The binder covers a patch of a clan AA aspartic protease from a Planctomycetaceae bacterium. The patch is made mostly of β-strands, with a short helical stretch and neighbouring loops at one side. The binder is a nanobody (VHH), numbered here straight along the chain rather than by an antibody scheme. Every structure and every change in binding below is computed, and none has been measured.

Target: MDGHLDSTNAAWITIELSNGPLDFLIDTGFQGTLIIGEDVFDSGNAEWAGETHADLAAGQSWTYTEYFIEIERFGEPVKVQALVGPGSECLVGTDILAPHNLDIDYRTGKVQLIKSVDW

Starting nanobody: EVQLVESGGGLVQPGGSLRLSCAASGRTDNLYWMGWYRQAPGKGRELVAGIRAGDGSTGYADSVKGRFTISRDNAKNTLYLQMNSLRPEDTAVYYCAFVLRVVDTGFPELKSYWGQGTLVTVSS

A model of the two together, with the target as the first chain:
């Protein structure tokens, strides 16, 4: 699965959703699957699963809309959780990244997620 | 291989009540989420209510808040929807869904299982 560096050297990977490709910022500090900005999310045939809350101190919470979506993973369709929030920010977290070899070469600008070989 | 069977649908007058049941058969060890969806004629399927398996937290569509209650029998793998103060716009086929984590893939893959649906008709 191929990606790129942007002009600030942030690393992105392109993920094929059922309604087209979308670029996700690689965030190795995000312990989750996918965050998708509502401004760029096409709910199409995605399974809406209600709202998810993150409780904060003092009673404030961040609300995400949970979806179960289909993505292409190394040529195969798989269903995963995605959280849809405000804005246009798209993140891919370690739940997606960690099963694979993430290769980022800042000298060449090459970004690649490589399928791991199972033993 | 999970099979879901809904029951409890029927014809009811506005203001009436129904209780839907969803019985699961098969192994549900990796259950992540359970929910009720509905589909009215000529409309898309919409979420009505859901329960997260891990912490039991619930969510409701705005159109049913305060009228519908989702619950689970922890021992029986059975999901319920208590529907009170029914309105004609609640008329739909109601579907139960269970979402399980797929194990042994090393990837956070989910699989949805659906029942065949049960018809609820609310007619004046």
């Amino acid at each position: 699965m191929d990606g790129h560096l942007d002009s600030t050297n942030a690393a992105w990977i392109t993920i094929e959703l059922s309604n087209g490709p979308l670029d996700f910022l690689i965030d190795t500090g995000f312990q989750g699957t996918l965050i998708i900005g509502e401004d760029v999310f096409d709910s199409g045939n995605a399974e809406w699963a209600g709202e998810t809350h993150a409780d904060l101190a003092a009673g404030q919470s961040w609300t995400y809309t949970e979806y179960f979506i289909e993505i292409e993973r190394f040529g195969e369709p798989v269903k995963v959780q995605a959280l849809v929030g405000p804005g246009s920010e798209c993140l891919v977290g370690t739940d997606i990244l960690a099963p694979h070899n993430l290769d980022i070469d800042y000298r060449t600008g090459k970004v690649q997620l490589i399928k791991s070989v199972d033993w | 291989e999970v099979q879901l069977v809904e029951s409890g649908g029927g014809l009811v007058q506005p203001g009436g009540s129904l209780r839907l049941s969803c019985a699961a058969s098969g192994r549900t060890d990796n259950l992540y989420w359970m929910g009720w969806y509905r589909q009215a004629p000529g409309k898309g399927r919409e979420l009505v209510a859901g329960i997260r398996a891990g912490d039991g937290s619930t969510g409701y569509a705005d159109s049913v808040k305060g009228r519908f209650t989702i619950s689970r029998d922890n021992a029986k793998n059975t999901l319920y929807l208590q529907m009170n103060s029914l309105r004609p716009e609640d008329t739909a086929v109601y579907y139960c869904a269970f979402v399980l984590r797929v194990v042994d893939t090393g990837f956070p893959e989910l699989k949805s299982y659906w029942g065949q649906g049960t018809l609820v008709t609310v007619s004046s």

In the starting model, the nanobody's CDR1, CDR2 and part of its framework meet the target strands around W48, A49, E66 and F68. CDR3 runs along the target's V78 to Q81 and reaches the helix at D95 and I96. Each mutant is built on the current lead and compared with it, beginning with the starting design.

P108K ranks far lower. This CDR3 proline packs against the target's T33 and D95, and with lysine there the complex can no longer be modelled with confidence. A nearby aspartate might seem to invite a positive charge, but a long, flexible chain is probably a poor substitute for a compact ring that also restrains the loop.

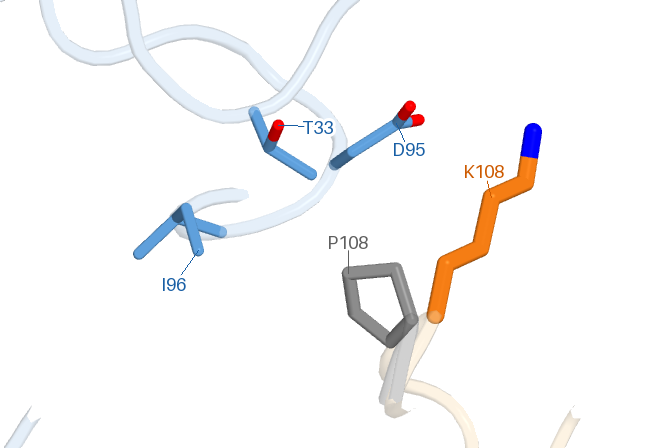
P108K beside target T33, D95 and I96, with the old side chain in gray, the new one in orange and target residues in blue. Each close-up shows one of several predicted models, with close polar atoms joined by dashes; the description keeps to bonds found in a majority of the models.

G106M leaves computed binding about where it was. The CDR3 glycine only grazes the target's P99, whereas methionine rests against it. The added contact brings no clear benefit, so glycine stays.

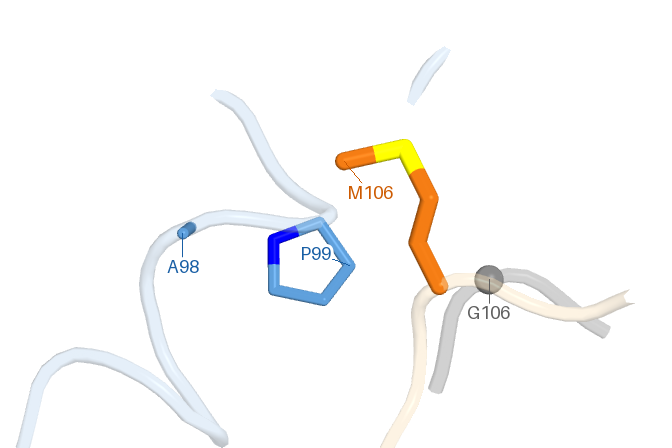
G106M next to target A98 and P99.

W33F ranks about level with the current lead. In CDR1, phenylalanine packs on the target's A49 and F68 just as tryptophan does, so the smaller ring seems sufficient. Elsewhere, the nanobody's R52 picks up hydrogen bonds to the backbone of target A49 and E51, and its F107 reaches target P99. These do not add up to a predicted gain, and the swap is not kept.

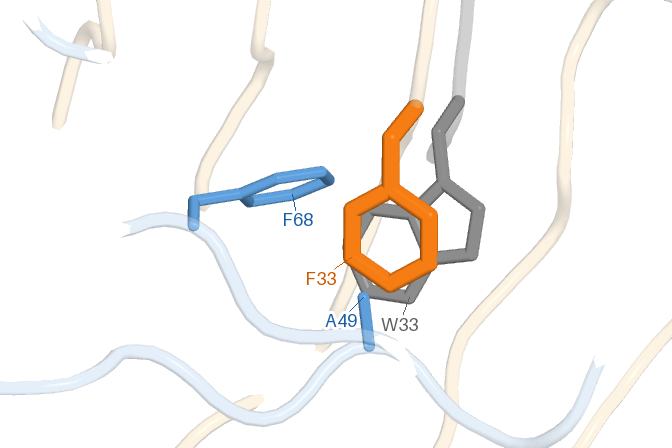
W33F with target A49 and F68.

P108Y brings a large predicted loss. In place of proline's packing on target T33 and D95, there is no reliable binding arrangement to inspect. Tyrosine and lysine differ greatly in chemistry, but both are bigger than proline and lack its backbone constraint, which suggests that space or loop shape is the problem.

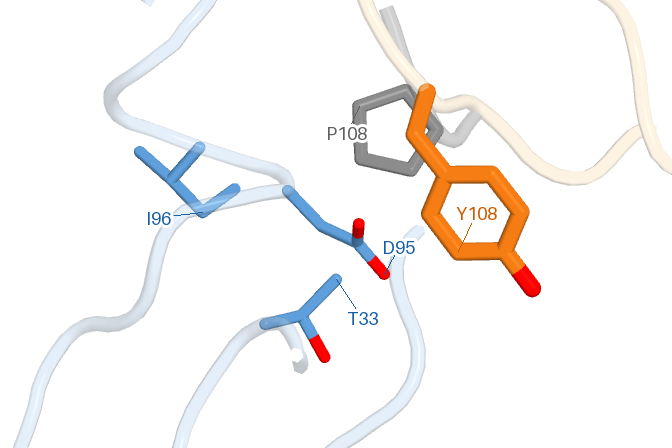
P108Y near target T33, D95 and I96.

With E109K, computed binding goes down sharply. The CDR3 glutamate packs on the target's V78, while the lysine mutant finds no convincing placement. Reversing the charge could be unfavorable near the target's R73 and K79, although the glutamate makes no salt bridge in the current lead, so the contacts alone do not explain the size of the drop.

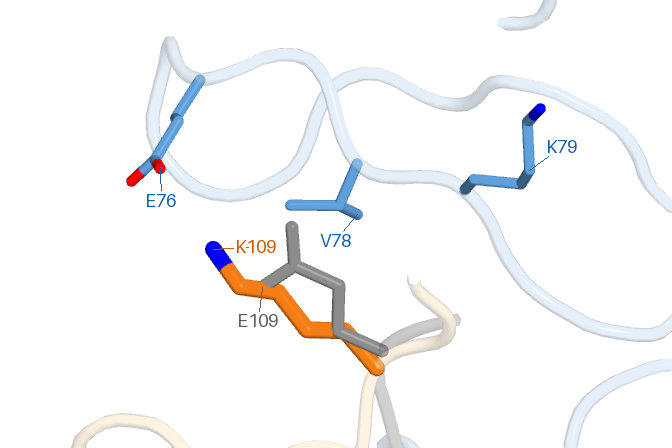
E109K alongside target E76, V78 and K79.

G59P outperforms the current lead in silico. The CDR2 glycine has no lasting contact with the target, and proline just brushes the strand at A49, G50 and E51. The nanobody's R52 also gains hydrogen bonds to the backbone of target A49 and E51, and its F107 adds packing on target P99.

Those same indirect contacts appeared with W33F without improving the ranking, so they are unlikely to be the whole explanation. Proline may help by stiffening CDR2 and offering a small nonpolar surface to the strand. G59P is carried forward as the current lead.

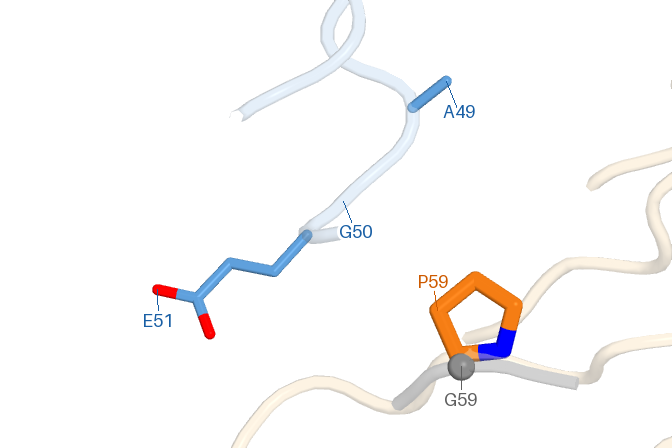
G59P facing target A49, G50 and E51.

The predicted effect of F107V is strongly negative. In the current lead, this CDR3 phenylalanine lies among the target's R73, V78, V80, I96, P99 and H100, bridging the strands and the helical side of the site. Valine retains only the contact with R73. It is hydrophobic too, but appears much too short to fill the space the ring occupies.

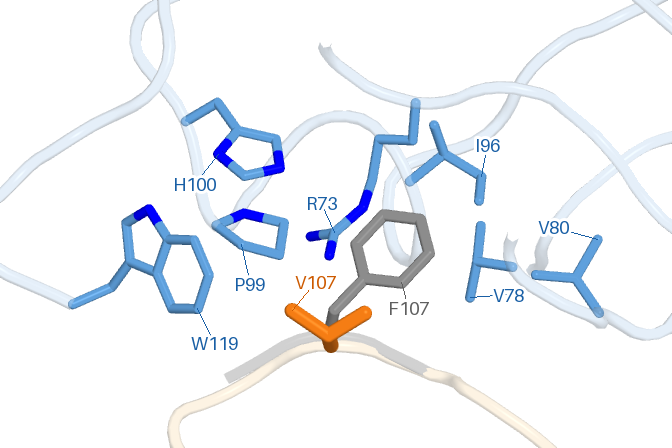
F107V among target R73, V78, V80, I96, P99, H100 and W119.

R52S ranks lower. The CDR2 arginine forms a salt bridge with the target's E66 and hydrogen bonds to the backbone of A49 and E51, while serine keeps no consistent contact. Arginine carries a positive charge and several hydrogen-bond donors at the end of a long chain, and a short hydroxyl side chain presumably cannot reach the same partners.

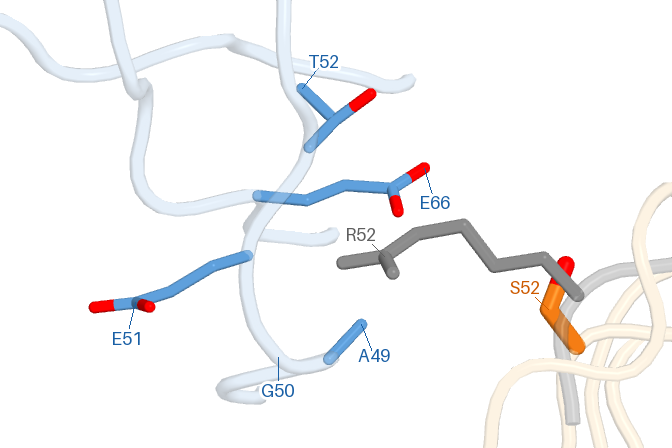
R52S with target A49, G50, E51, T52 and E66.

S112K underperforms by a wide margin in silico. This CDR3 serine hydrogen bonds to both E47 and K79 on the target, and the lysine mutant yields no trustworthy complex. A small hydroxyl can donate and accept hydrogen bonds, which suits a spot between opposite charges. Lysine could in principle pair with E47, but it gives up that dual role and probably brings its charge close to K79.

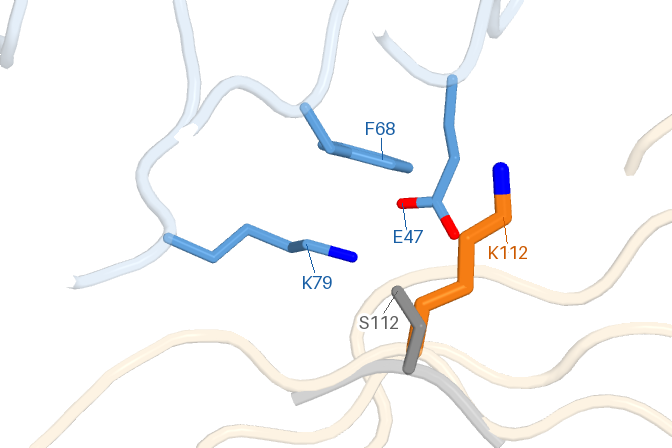
S112K laid onto the earlier design's pose, near target E47, F68 and K79.

E109D is a predicted loss. Aspartate keeps the negative charge and still packs on target V78, but the hydrogen bond from the nanobody's Y32 to target E66 disappears. Shortening the side chain may shift how the nanobody sits, though the local contacts show no clear cause. Taken with E109K, this suggests that both length and charge matter here.

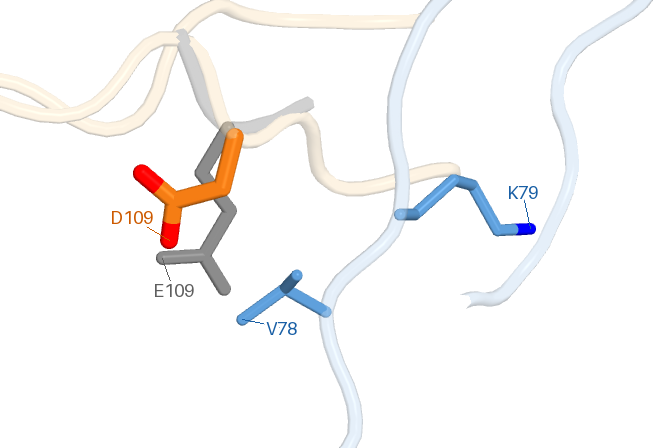
E109D beside target V78 and K79.

For R52T, computed binding goes down. Like serine, threonine loses the salt bridge to target E66 and the hydrogen bonds to the backbone of A49 and E51, and forms nothing stable in their place. Its extra methyl group supplies neither the reach nor the charge that arginine seems to rely on.

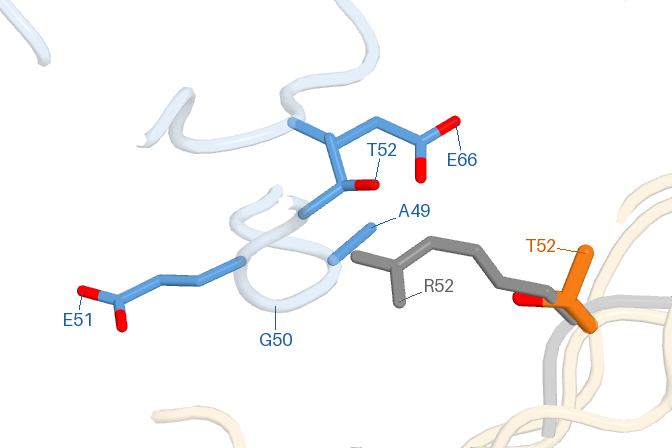
R52T with target A49, G50, E51, T52 and E66.

L110Q ranks far below the current lead. The CDR3 leucine packs on the target's F68, K79, V80 and Q81, and its backbone hydrogen bonds to the backbone of K79. With glutamine, the model cannot settle on a credible complex. Glutamine is similar in size and could make the same backbone bond, so the likely cost is putting a polar amide against a surface that suits a hydrocarbon side chain.

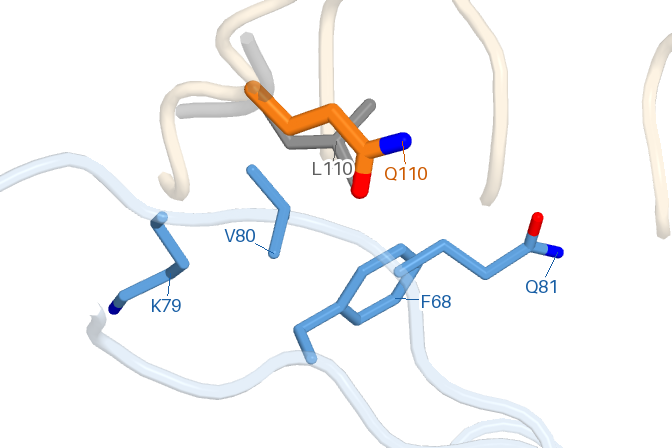
L110Q against target F68, K79, V80 and Q81.

W33R has a large negative predicted effect. Tryptophan covers the target's A49 and F68, and how the arginine mutant would bind is left unresolved. Since phenylalanine is tolerated at this position, the nonpolar patch seems to need an aromatic face rather than a flexible, charged chain, even with the target's E47 and E66 in the neighbourhood.

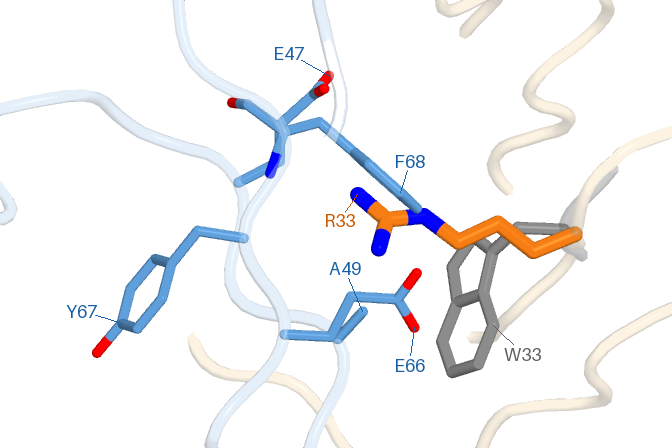
W33R laid onto the earlier design's pose, near target E47, A49, E66, Y67 and F68.

S112A produces a large predicted loss. Alanine lacks the hydroxyl that bonds to target E47 and K79, and the mutant has no dependable docked structure. This is more informative than S112K because nothing bulky or charged is added. Crowding cannot explain both results, so the serine's hydrogen bonds themselves probably matter.

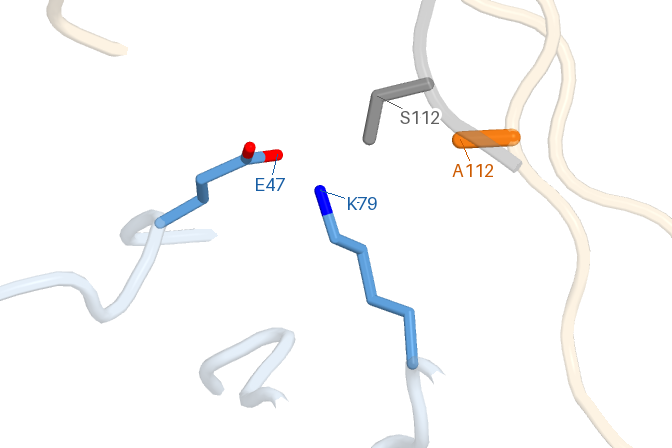
S112A with target E47 and K79.

P108G underperforms in silico. Glycine gives up proline's packing on target T33 and D95 and instead makes a backbone-to-backbone hydrogen bond with D95. The drop is milder than with lysine or tyrosine, which fits a tight space that accepts a small residue more readily than a large one. The new bond apparently does not make up for the ring's packing and rigidity.

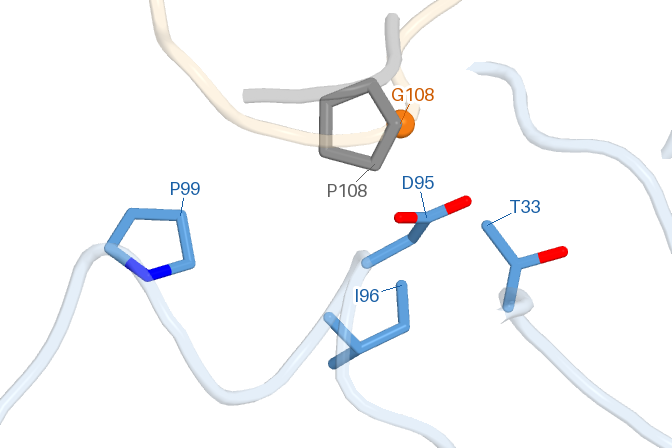
P108G near target T33, D95, I96 and P99.

With F107K, computed binding falls steeply. Lysine holds none of the ring's contacts with target R73, V78, V80, I96, P99 and H100. The nanobody's E109 gains a salt bridge to target R73, while its framework W114 loses a hydrogen bond to target E47. Valine is nonpolar but small and lysine is long but charged, so together they suggest that this site needs both bulk and a hydrophobic surface.

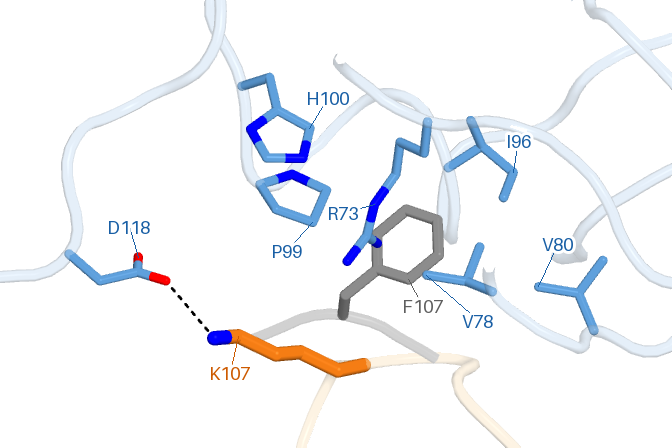
F107K among target R73, V78, V80, I96, P99, H100 and D118.

W33F, now made on the lead that carries G59P, ranks higher. Phenylalanine again preserves tryptophan's packing on target A49 and F68. Hydrogen bonds from the nanobody's Y32 to target Q81 and from its W114 to target E47 are lost, so the contacts do not account for the improvement.

The smaller ring may fit better once proline is present at 59, since both residues lie by the same target strand. Whatever the cause, a swap that is neutral in one background can be a predicted gain in another. This mutant becomes the current lead.

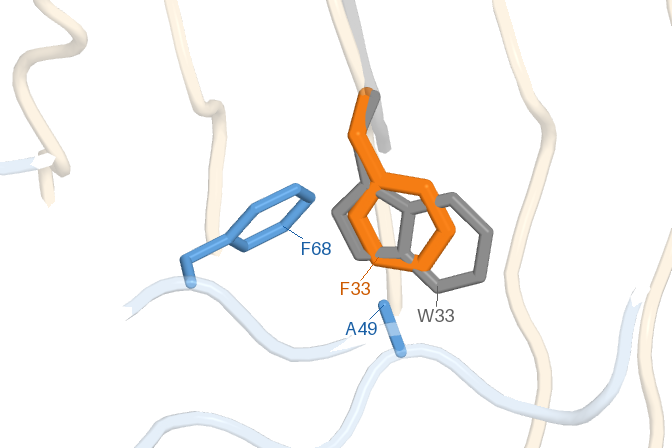
W33F in the G59P background, with target A49 and F68.

R52Y ranks far lower. Arginine ties CDR2 to target E66 and the backbone of A49 and E51, whereas the tyrosine mutant cannot be placed with any certainty. Like serine and threonine, tyrosine has no charge to pair with E66, and its rigid bulk may explain the steeper drop. Arginine stays.

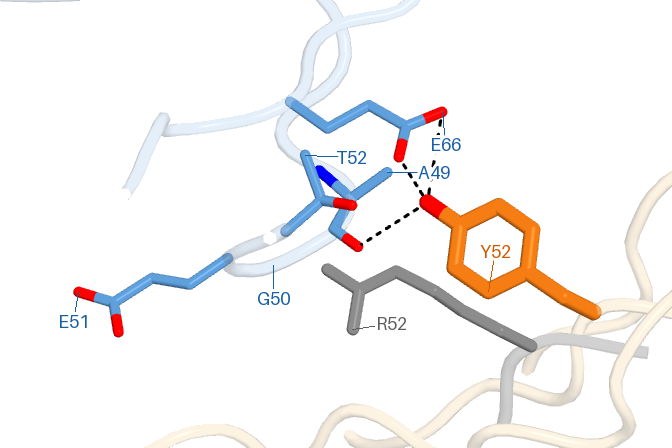
R52Y with target A49, G50, E51, T52 and E66.

The best design overall is W33F+G59P. It ranks far higher than the starting nanobody in predicted binding, and its modelled interface is moderately confident.

Final nanobody: EVQLVESGGGLVQPGGSLRLSCAASGRTDNLYFMGWYRQAPGKGRELVAGIRAGDGSTPYADSVKGRFTISRDNAKNTLYLQMNSLRPEDTAVYYCAFVLRVVDTGFPELKSYWGQGTLVTVSS

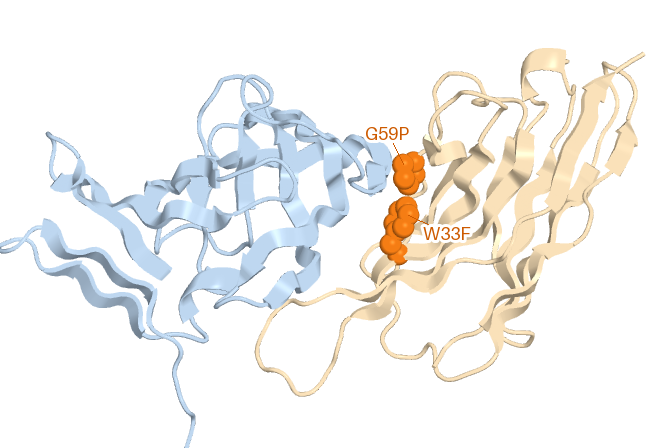
The whole final complex, with the target in pale blue, the nanobody in pale orange and the swapped side chains, F33 and P59, as orange spheres.

Against this target, the predictions favor a CDR3 with a large hydrophobic ring at 107 among target V78, V80 and I96, a compact proline at 108 against T33 and D95, and leucine at 110 on F68 and V80. Glutamate is preferred at 109, as is serine's small hydroxyl at 112 between target E47 and K79. Outside CDR3, they favor arginine at 52 reaching target E66, proline at 59 beside target G50, and an aromatic at 33 over target A49 and F68, with phenylalanine ahead once that proline is in place.

The swaps to avoid, by the same predictions, put charged or polar side chains at the nanobody's 33, 107 or 110, shrink 107, enlarge or loosen 108, shorten or reverse the charge of 109, or remove the charge at 52 or the hydroxyl at 112.